The site on this DUF2513 domain-containing protein from Negativicutes poses a problem of mixed chemistry. It is mostly helical, with exposed aliphatic side chains lying among charged and polar ones, and a nanobody that covers it has to make up for the water it displaces from those polar groups.

Target sequence: MKRNLDLIRNMLLLIEANDKPSGMDSSAFTGLNPDSDIIDYHLYLLADSGYIDYLEVNTIGHFYPQIIVNWMTNAGCDYLDAVRSASIWETTKDKLSAVGGQASLDIVKAVAEHLALSVLGI

Starting nanobody (VHH): QVQLQESGGGLVQAGGSLRLSCAASGSISDSFMTGWYRQAPGKQRELVAAIIVGDYIYYANSVKGRFTISRDNAANTVYLQMNSLKPEDTAVYYCNVDTVLRGGDFADYWGQGTQVTVSS

This is the structural model for those sequences.
């Protein structure tokens, strides 16, 4: 399953918008994508990246472990802050298009931060 | 306006090595991406290797483990060390610098290219 950078960003925004994010599972994200396997995979990616604190639940019949969100970590907050602006985000994706799916989230963050500084004229 | 000049191309036998250089006429330290593209006859130009802001490095799958990109910021020069060359690496190699100017305008600079020919 291919990593969806837009979905990752939108999931973090949804977690941030929830005043009490503890207990969010795949059902909390159906508005972003109705396929629970896609959501579970991306929750796993957020957990693996250290962007959320979480509880892992292993259930029979799922391709991916179920991840239940506790809260966004400092690393998750820092990533979201870098990619939050819609204009920066769209430009970041455009400039990384030649790298394709091989751009790590660290690269995405670094490019977004660089573009933000360049816009400010620093 | 930054000008880019590639050098180091030529004819080499398969299994050989070449080192490409790209000299910039001005500072490239603020680029978000600096790297090498190549274009073989009848094919689209492809990104081969790049240094991305934060010193992250990208390699195309076809060159991983064989090519190494590096940069000397004091000399405004980017290098591509190409080892274990294959006939499939035959192409014109282009240096590229992609940067964002103050105020958010983009500047995308290209060299003229240097031919690399790998004989079997």
């Amino acid at each position: 399953m291919k990593r969806n950078l837009d979905l990752i960003r939108n999931m973090l925004l949804l977690i941030e918008a929830n005043d009490k994010p503890s207990g969010m599972d795949s059902s909390a994200f159906t508005g972003l994508n109705p396929d629970s396997d896609i959501i579970d995979y991306h929750l796993y990616l957020l957990a693996d990246s250290g962007y959320i604190d979480y509880l892992e639940v292993n259930t029979i019949g799922h391709f991916y472990p179920q991840i239940i969100v506790n809260w966004m970590t400092n690393a998750g907050c820092d990533y979201l802050d870098a990619v939050r602006s819609a204009s920066i985000w769209e430009t970041t994706k455009d400039k990384l298009s030649a790298v394709g799916g091989q751009a790590s989230l660290d690269i995405v963050k670094a490019v977004a931060e660089h573009l933000a500084l360049s816009v400010l004229g620093i | 306006q930054v000008q880019l000049q590639e050098s180091g191309g030529g004819l080499v036998q398969a299994g050989g090595s070449l080192r490409l250089s790209c000299a910039a006429s001005g500072s490239i330290s603020d680029s978000f991406m600096t790297g090498w593209y190549r274009q073989a006859p009848g094919k689209q130009r492809e990104l081969v290797a790049a240094i991305i802001v934060g010193d992250y490095i990208y390699y195309a799958n076809s060159v991983k483990g064989r090519f190494t990109i590096s940069r000397d910021n004091a000399a405004n020069t980017v290098y591509l060390q190409m080892n274990s060359l294959k006939p499939e690496d035959t192409a014109v190699y282009y240096c590229n610098v992609d940067t964002v100017l103050r105020g958010g305008d983009f500047a995308d600079y290209w060299g003229q290219g240097t031919q690399v020919t790998v004989s079997s």

Structures and outcomes here are computed, not measured: each change in binding reflects how a structure prediction model rates that variant's interface. Numbering is sequential along each chain and follows no antibody scheme. Each trial mutates the baseline, meaning the best design so far, and is compared with it.

## Trial 1: D98L

Asp98 in the binder's CDR3 lies against the target's Lys95 and forms a salt bridge with it. With D98L, predicted affinity is lower, and the starting design remains the baseline.

The variant cannot be placed reliably on the target. Leucine is close to aspartate in size but uncharged, so the lost charge pairing is the likely cause.

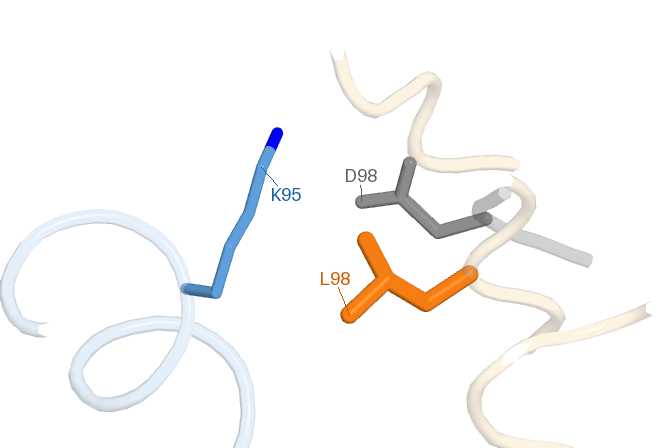
D98L beside target Lys95, with the old side chain in gray, the new one in orange and the target in blue. Only one of the repeated predictions is pictured each time, with dashes for its possible hydrogen bonds; the description keeps to bonds found in a majority of the models.

## Trial 2: G104L

G104L adds a side chain to CDR3 where glycine only grazes target Ser118 and Val119. This is a far better predicted binder, and it becomes the baseline.

Leu104 rests against target Ser87, Leu115 and Val119, probably covering nonpolar surface that glycine left open. The binder's Gly103 gains a backbone hydrogen bond to target Ser118, and its Phe32 shifts from target His114 to Val111. The gain comes despite lost hydrogen bonds from binder Asp30 to target His114 and from binder Arg102 to target Gly121.

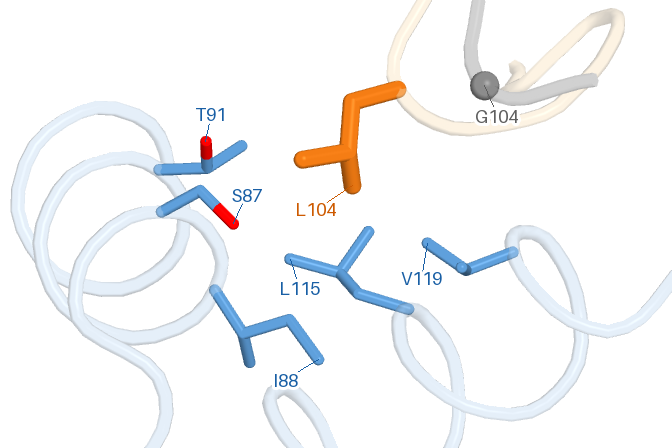
G104L with target Ser87, Ile88, Thr91, Leu115 and Val119.

## Trial 3: Y58M, Y59S and R102S

Y58M and Y59S fall in CDR2, where Tyr58 touches target Val99 and Tyr59 has no lasting contact. R102S replaces a CDR3 arginine that just brushes target Ser118. Predicted affinity is higher, and all three mutations are carried forward.

Met58 reaches target Val99, Gly101, Gln102, Ala103 and Ile107, while neither serine adds a contact. In the binder's framework, Tyr37 now touches target Val99 and hydrogen bonds to its backbone, and Leu47 moves from target Ala98 to Val99. A flexible methionine may suit this target loop, but the trial cannot assign credit to any one mutation.

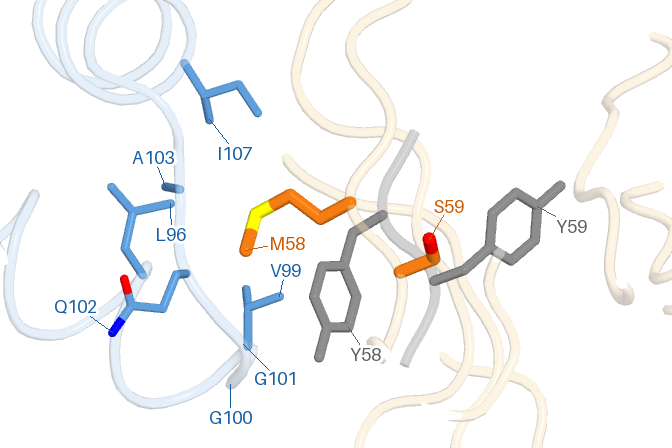
Y58M and Y59S with target Leu96, the stretch from Val99 to Ala103, and Ile107.

## Trial 4: D30S

Asp30 in CDR1 is by now only in glancing contact with target His114. D30S leaves predicted affinity about the same and is not kept.

Serine stays just as marginal, although binder Met33 picks up target Val99. The charge at this peripheral position seems to matter little.

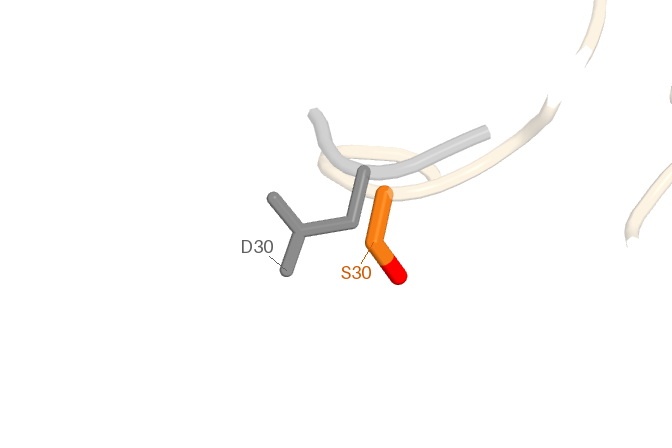
D30S, with no target residue near enough to be drawn.

## Trial 5: Y56L

Y56L removes a CDR2 ring that lies across target Asp106, Ile107 and Ala110. The result is a poorer predicted binder, so tyrosine stays.

Leucine keeps only the Ile107 contact. Binder Ile52 also loses target Val99, and binder Met58 loses target Gln102. The broad ring probably spans this stretch of helix in a way that a shorter, branched side chain cannot.

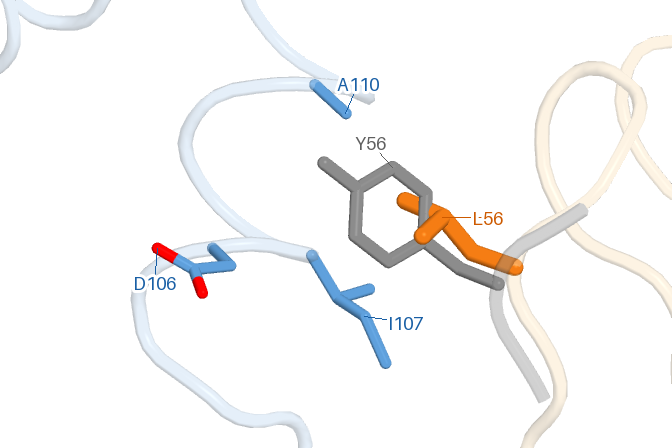
Y56L with target Asp106, Ile107 and Ala110.

## Trial 6: F32D, V53Y and L104W

F32D changes the CDR1 residue touching target Lys95 and Val111, and V53Y the CDR2 residue touching target Ala110, Val111 and His114. L104W enlarges the CDR3 leucine that meets target Ser87, Thr91, Leu115 and Val119. Together they give far lower predicted affinity, and none is kept.

No dependable binding arrangement emerges. A carboxylate next to nonpolar surface could be responsible, as could crowding by either new ring, and the effects cannot be separated.

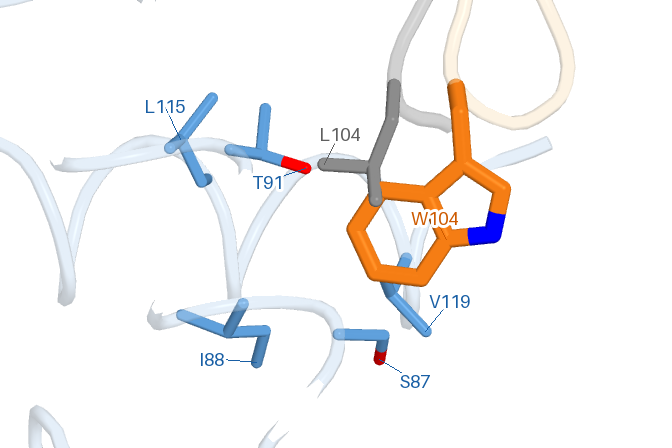
L104W with target Ser87, Ile88, Thr91, Leu115 and Val119.

## Trial 7: M33W, M58F and L104R

M33W enlarges a CDR1 residue that skims target Val99. M58F replaces the methionine lying along target Val99, Gly101 to Ala103 and Ile107, and L104R puts a charge where leucine covers target Leu115 and Val119. The variant is a far poorer predicted binder, and the baseline stands.

Its position on the target is too uncertain to read contacts from. Arginine on a hydrophobic patch is a plausible culprit, but the added aromatic bulk may also contribute.

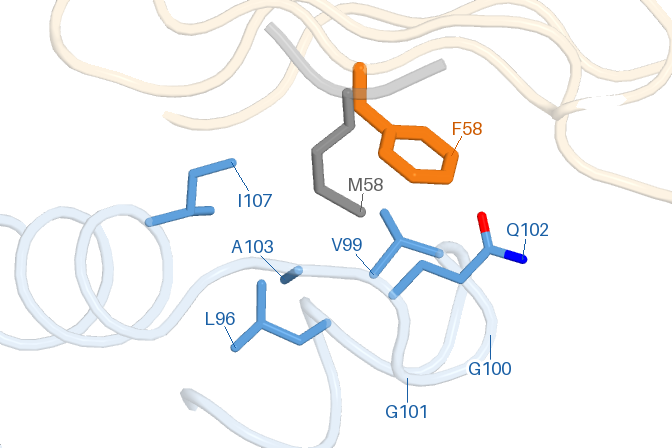
M58F with target Leu96, Val99 through Ala103, and Ile107.

## Trial 8: F32R

Binder Phe32 sits against target Lys95 and Val111, and F32R changes it alone. Predicted affinity is much lower, so the mutation is dropped.

The modelled complex has no well-defined arrangement. Arginine would bring a positive charge close to both a lysine and a nonpolar valine, which probably suits neither.

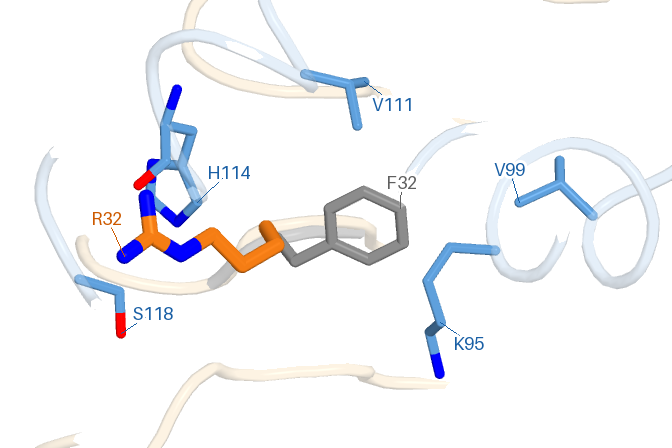
F32R laid onto the earlier design's pose, with target Lys95, Val99, Val111, His114 and Ser118.

## Trial 9: F106M

In CDR3, Phe106 contacts target Thr91, Lys95 and Leu115. F106M swaps its ring for a flexible, still hydrophobic chain. This makes a much poorer predicted binder, and phenylalanine is retained.

There is no trustworthy placement to inspect. Hydrophobicity alone appears insufficient here, and the flat, rigid ring may be what fits between these target side chains.

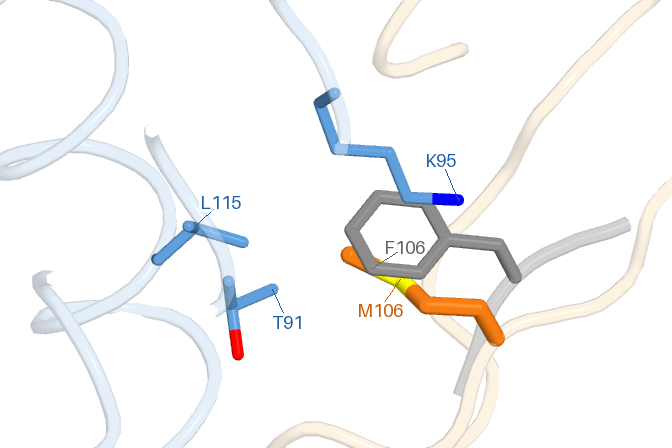
F106M with target Thr91, Lys95 and Leu115.

## Trial 10: F32L

F32L puts a smaller aliphatic side chain where the CDR1 phenylalanine touches target Lys95 and Val111. Predicted affinity is higher, and this variant becomes the baseline.

Leu32 keeps both contacts and adds target His114, while neighbouring binder Met33 settles against target Lys95, Leu96 and Val99. The hydrogen bond from binder Tyr37 is lost, along with the contacts of binder Ile52 with target Val99 and binder Met58 with target Gln102. Leucine may let CDR1 sit closer while staying nonpolar, unlike the aspartate and arginine tried here.

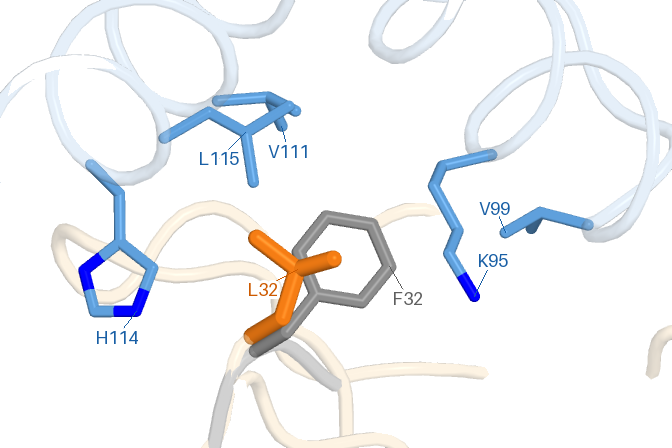
F32L with target Lys95, Val99, Val111, His114 and Leu115.

## Trial 11: L104E

Binder Leu104 lies against target Ser87, Leu115 and Val119, and L104E makes it acidic. The outcome is a far poorer predicted binder, so leucine stays.

Glutamate hydrogen bonds to Ser87 but gives up Leu115 and Val119. That bond apparently cannot repay the lost hydrophobic burial, which fits the large gain when leucine replaced glycine.

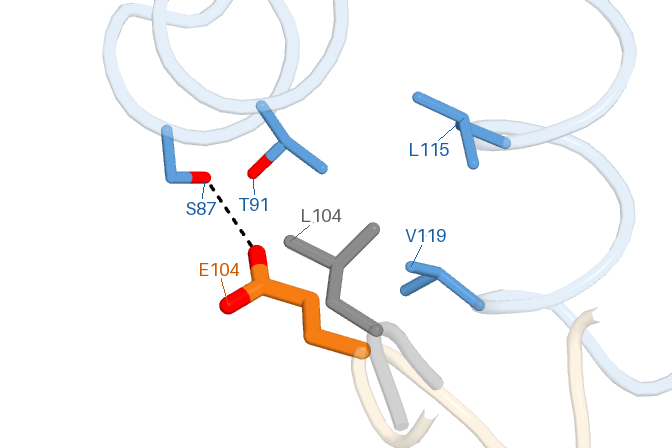
L104E with target Ser87, Thr91, Leu115 and Val119.

## Trial 12: G103I

Gly103 in CDR3 uses its backbone to hydrogen bond with target Ser118, including that residue's own backbone. With G103I, predicted affinity is far lower, and the baseline is unchanged.

Isoleucine touches target Val119, but the hydrogen bonds disappear and binder Leu104 comes away from target Ser87 and Leu115. Glycine probably allows a close approach or backbone conformation that also positions its neighbour.

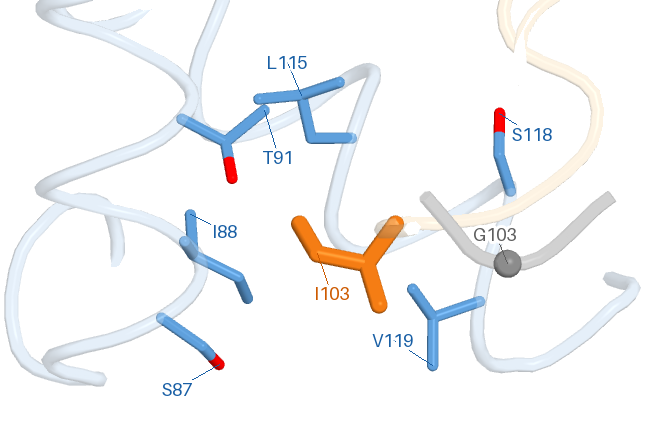
G103I with target residues including Ser87, Leu115, Ser118 and Val119.

## Trial 13: I57F

I57F enlarges a CDR2 residue that hardly reaches target Ile107. The variant is about as good a predicted binder as the baseline and is not adopted.

Phe57 finds no stable partner. Binder Leu47 gains target Ala98 and binder Ser59 makes a backbone hydrogen bond to target Gln102, while binder Met33 loses its contacts. These shifts may roughly cancel.

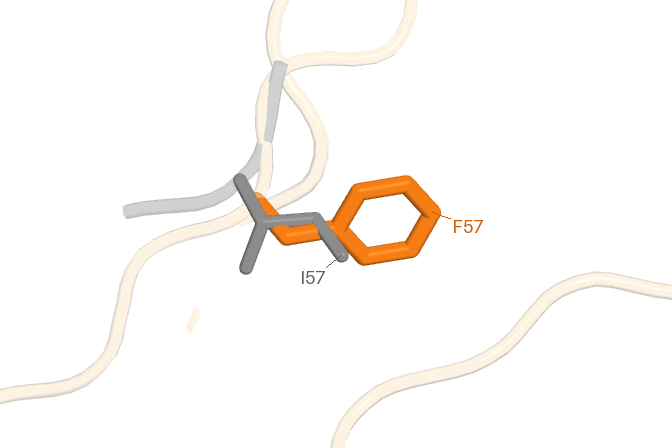
I57F, with no target residue within drawing distance.

## Trial 14: S102Y, G103N and F106E

S102Y, G103N and F106E all fall in CDR3. Ser102 grazes target Ser118, Gly103 hydrogen bonds to it, and Phe106 touches target Thr91, Lys95 and Leu115. Predicted affinity is much lower, and the set is discarded.

Tyr102 reaches target Gly121 and Glu106 forms a salt bridge with target Lys95, but Asn103 holds no contact. Binder Val100 gains target Leu115, and binder Leu104 trades target Ser87 for Ile88. Replacing either the glycine or the phenylalanine was costly alone, so both losses probably matter, and the new salt bridge does not rescue the variant.

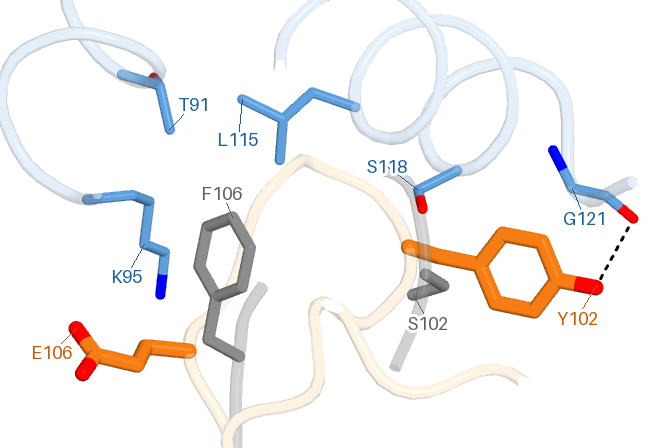
F106E and S102Y with target Thr91, Lys95, Leu115, Ser118 and Gly121.

## Trial 15: D98F

D98F puts an aromatic ring in place of the CDR3 aspartate paired with target Lys95. It yields a far poorer predicted binder, and aspartate stays.

Phenylalanine touches the lysine but cannot balance its charge. Together with D98L, this suggests that the salt bridge is what this position contributes.

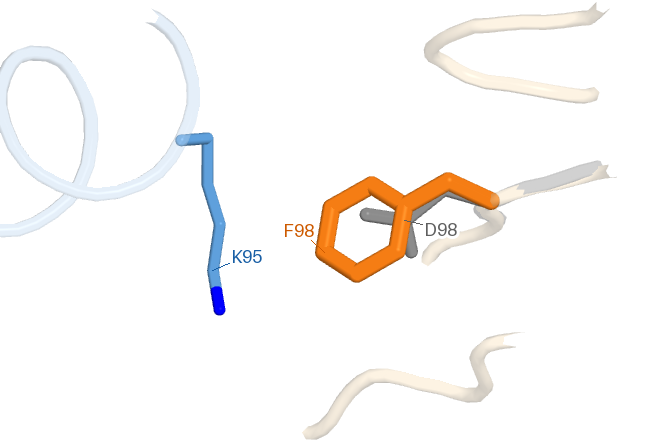
D98F with target Lys95.

## Trial 16: M58Y

M58Y restores the original CDR2 tyrosine where methionine now contacts target Val99, Gly101, Ala103 and Ile107. Predicted affinity is essentially unchanged, and the baseline keeps methionine.

Tyrosine touches target Val99 and Gln102, binder Leu47 gains target Ala98, and binder Met33 loses its contacts. In this background methionine has no clear advantage, which cautions against crediting it with the gain in trial 3.

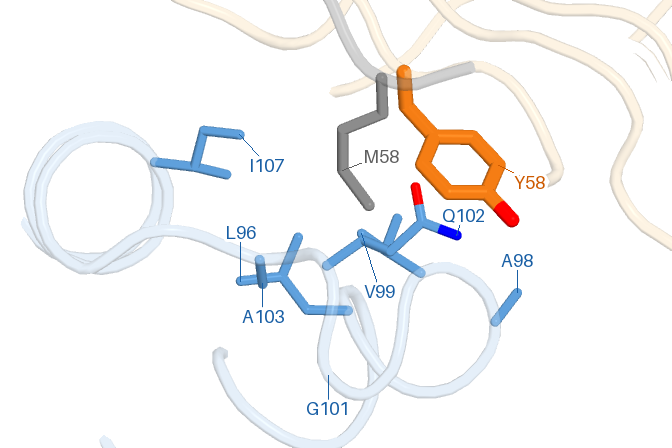
M58Y with target residues including Ala98, Val99, Gln102 and Ile107.

## The final design and what the target wants

The best design comes from trial 10 and carries F32L, Y58M, Y59S, R102S and G104L. It is a far better predicted binder than the start, although its modelled interface is only moderately confident.

Final sequence: QVQLQESGGGLVQAGGSLRLSCAASGSISDSLMTGWYRQAPGKQRELVAAIIVGDYIMSANSVKGRFTISRDNAANTVYLQMNSLKPEDTAVYYCNVDTVLSGLDFADYWGQGTQVTVSS

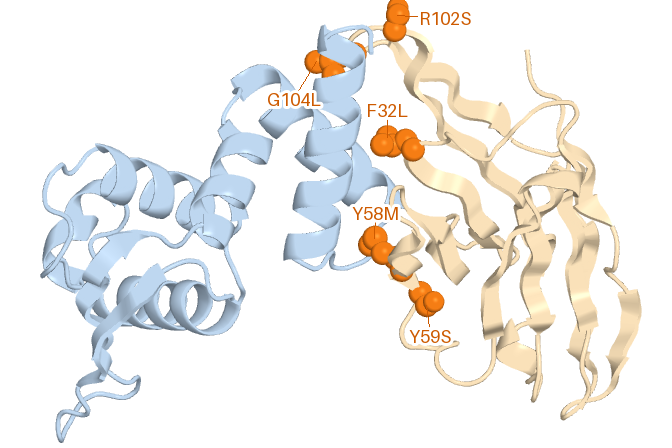
The final complex, with the target in pale blue, the binder in pale orange and the side chains that differ from the start as orange spheres.

The predictions favor a CDR3 that combines nonpolar cover with specific polar contacts. That means leucine at binder position 104 over target Leu115 and Val119, phenylalanine at 106 against target Thr91, Lys95 and Leu115, aspartate at 98 to pair with target Lys95, and glycine at 103 for backbone hydrogen bonds to target Ser118.

In the other loops, they favor a compact hydrophobe such as leucine at binder position 32 and the broad tyrosine ring at 56. Binder positions 30, 57 and 58 tolerate the single mutations tried. The changes to avoid, by these predictions, are a charge at 32 or 104, a side chain at 103, loss of the ring at 56 or 106, and a hydrophobe in place of the acid at 98.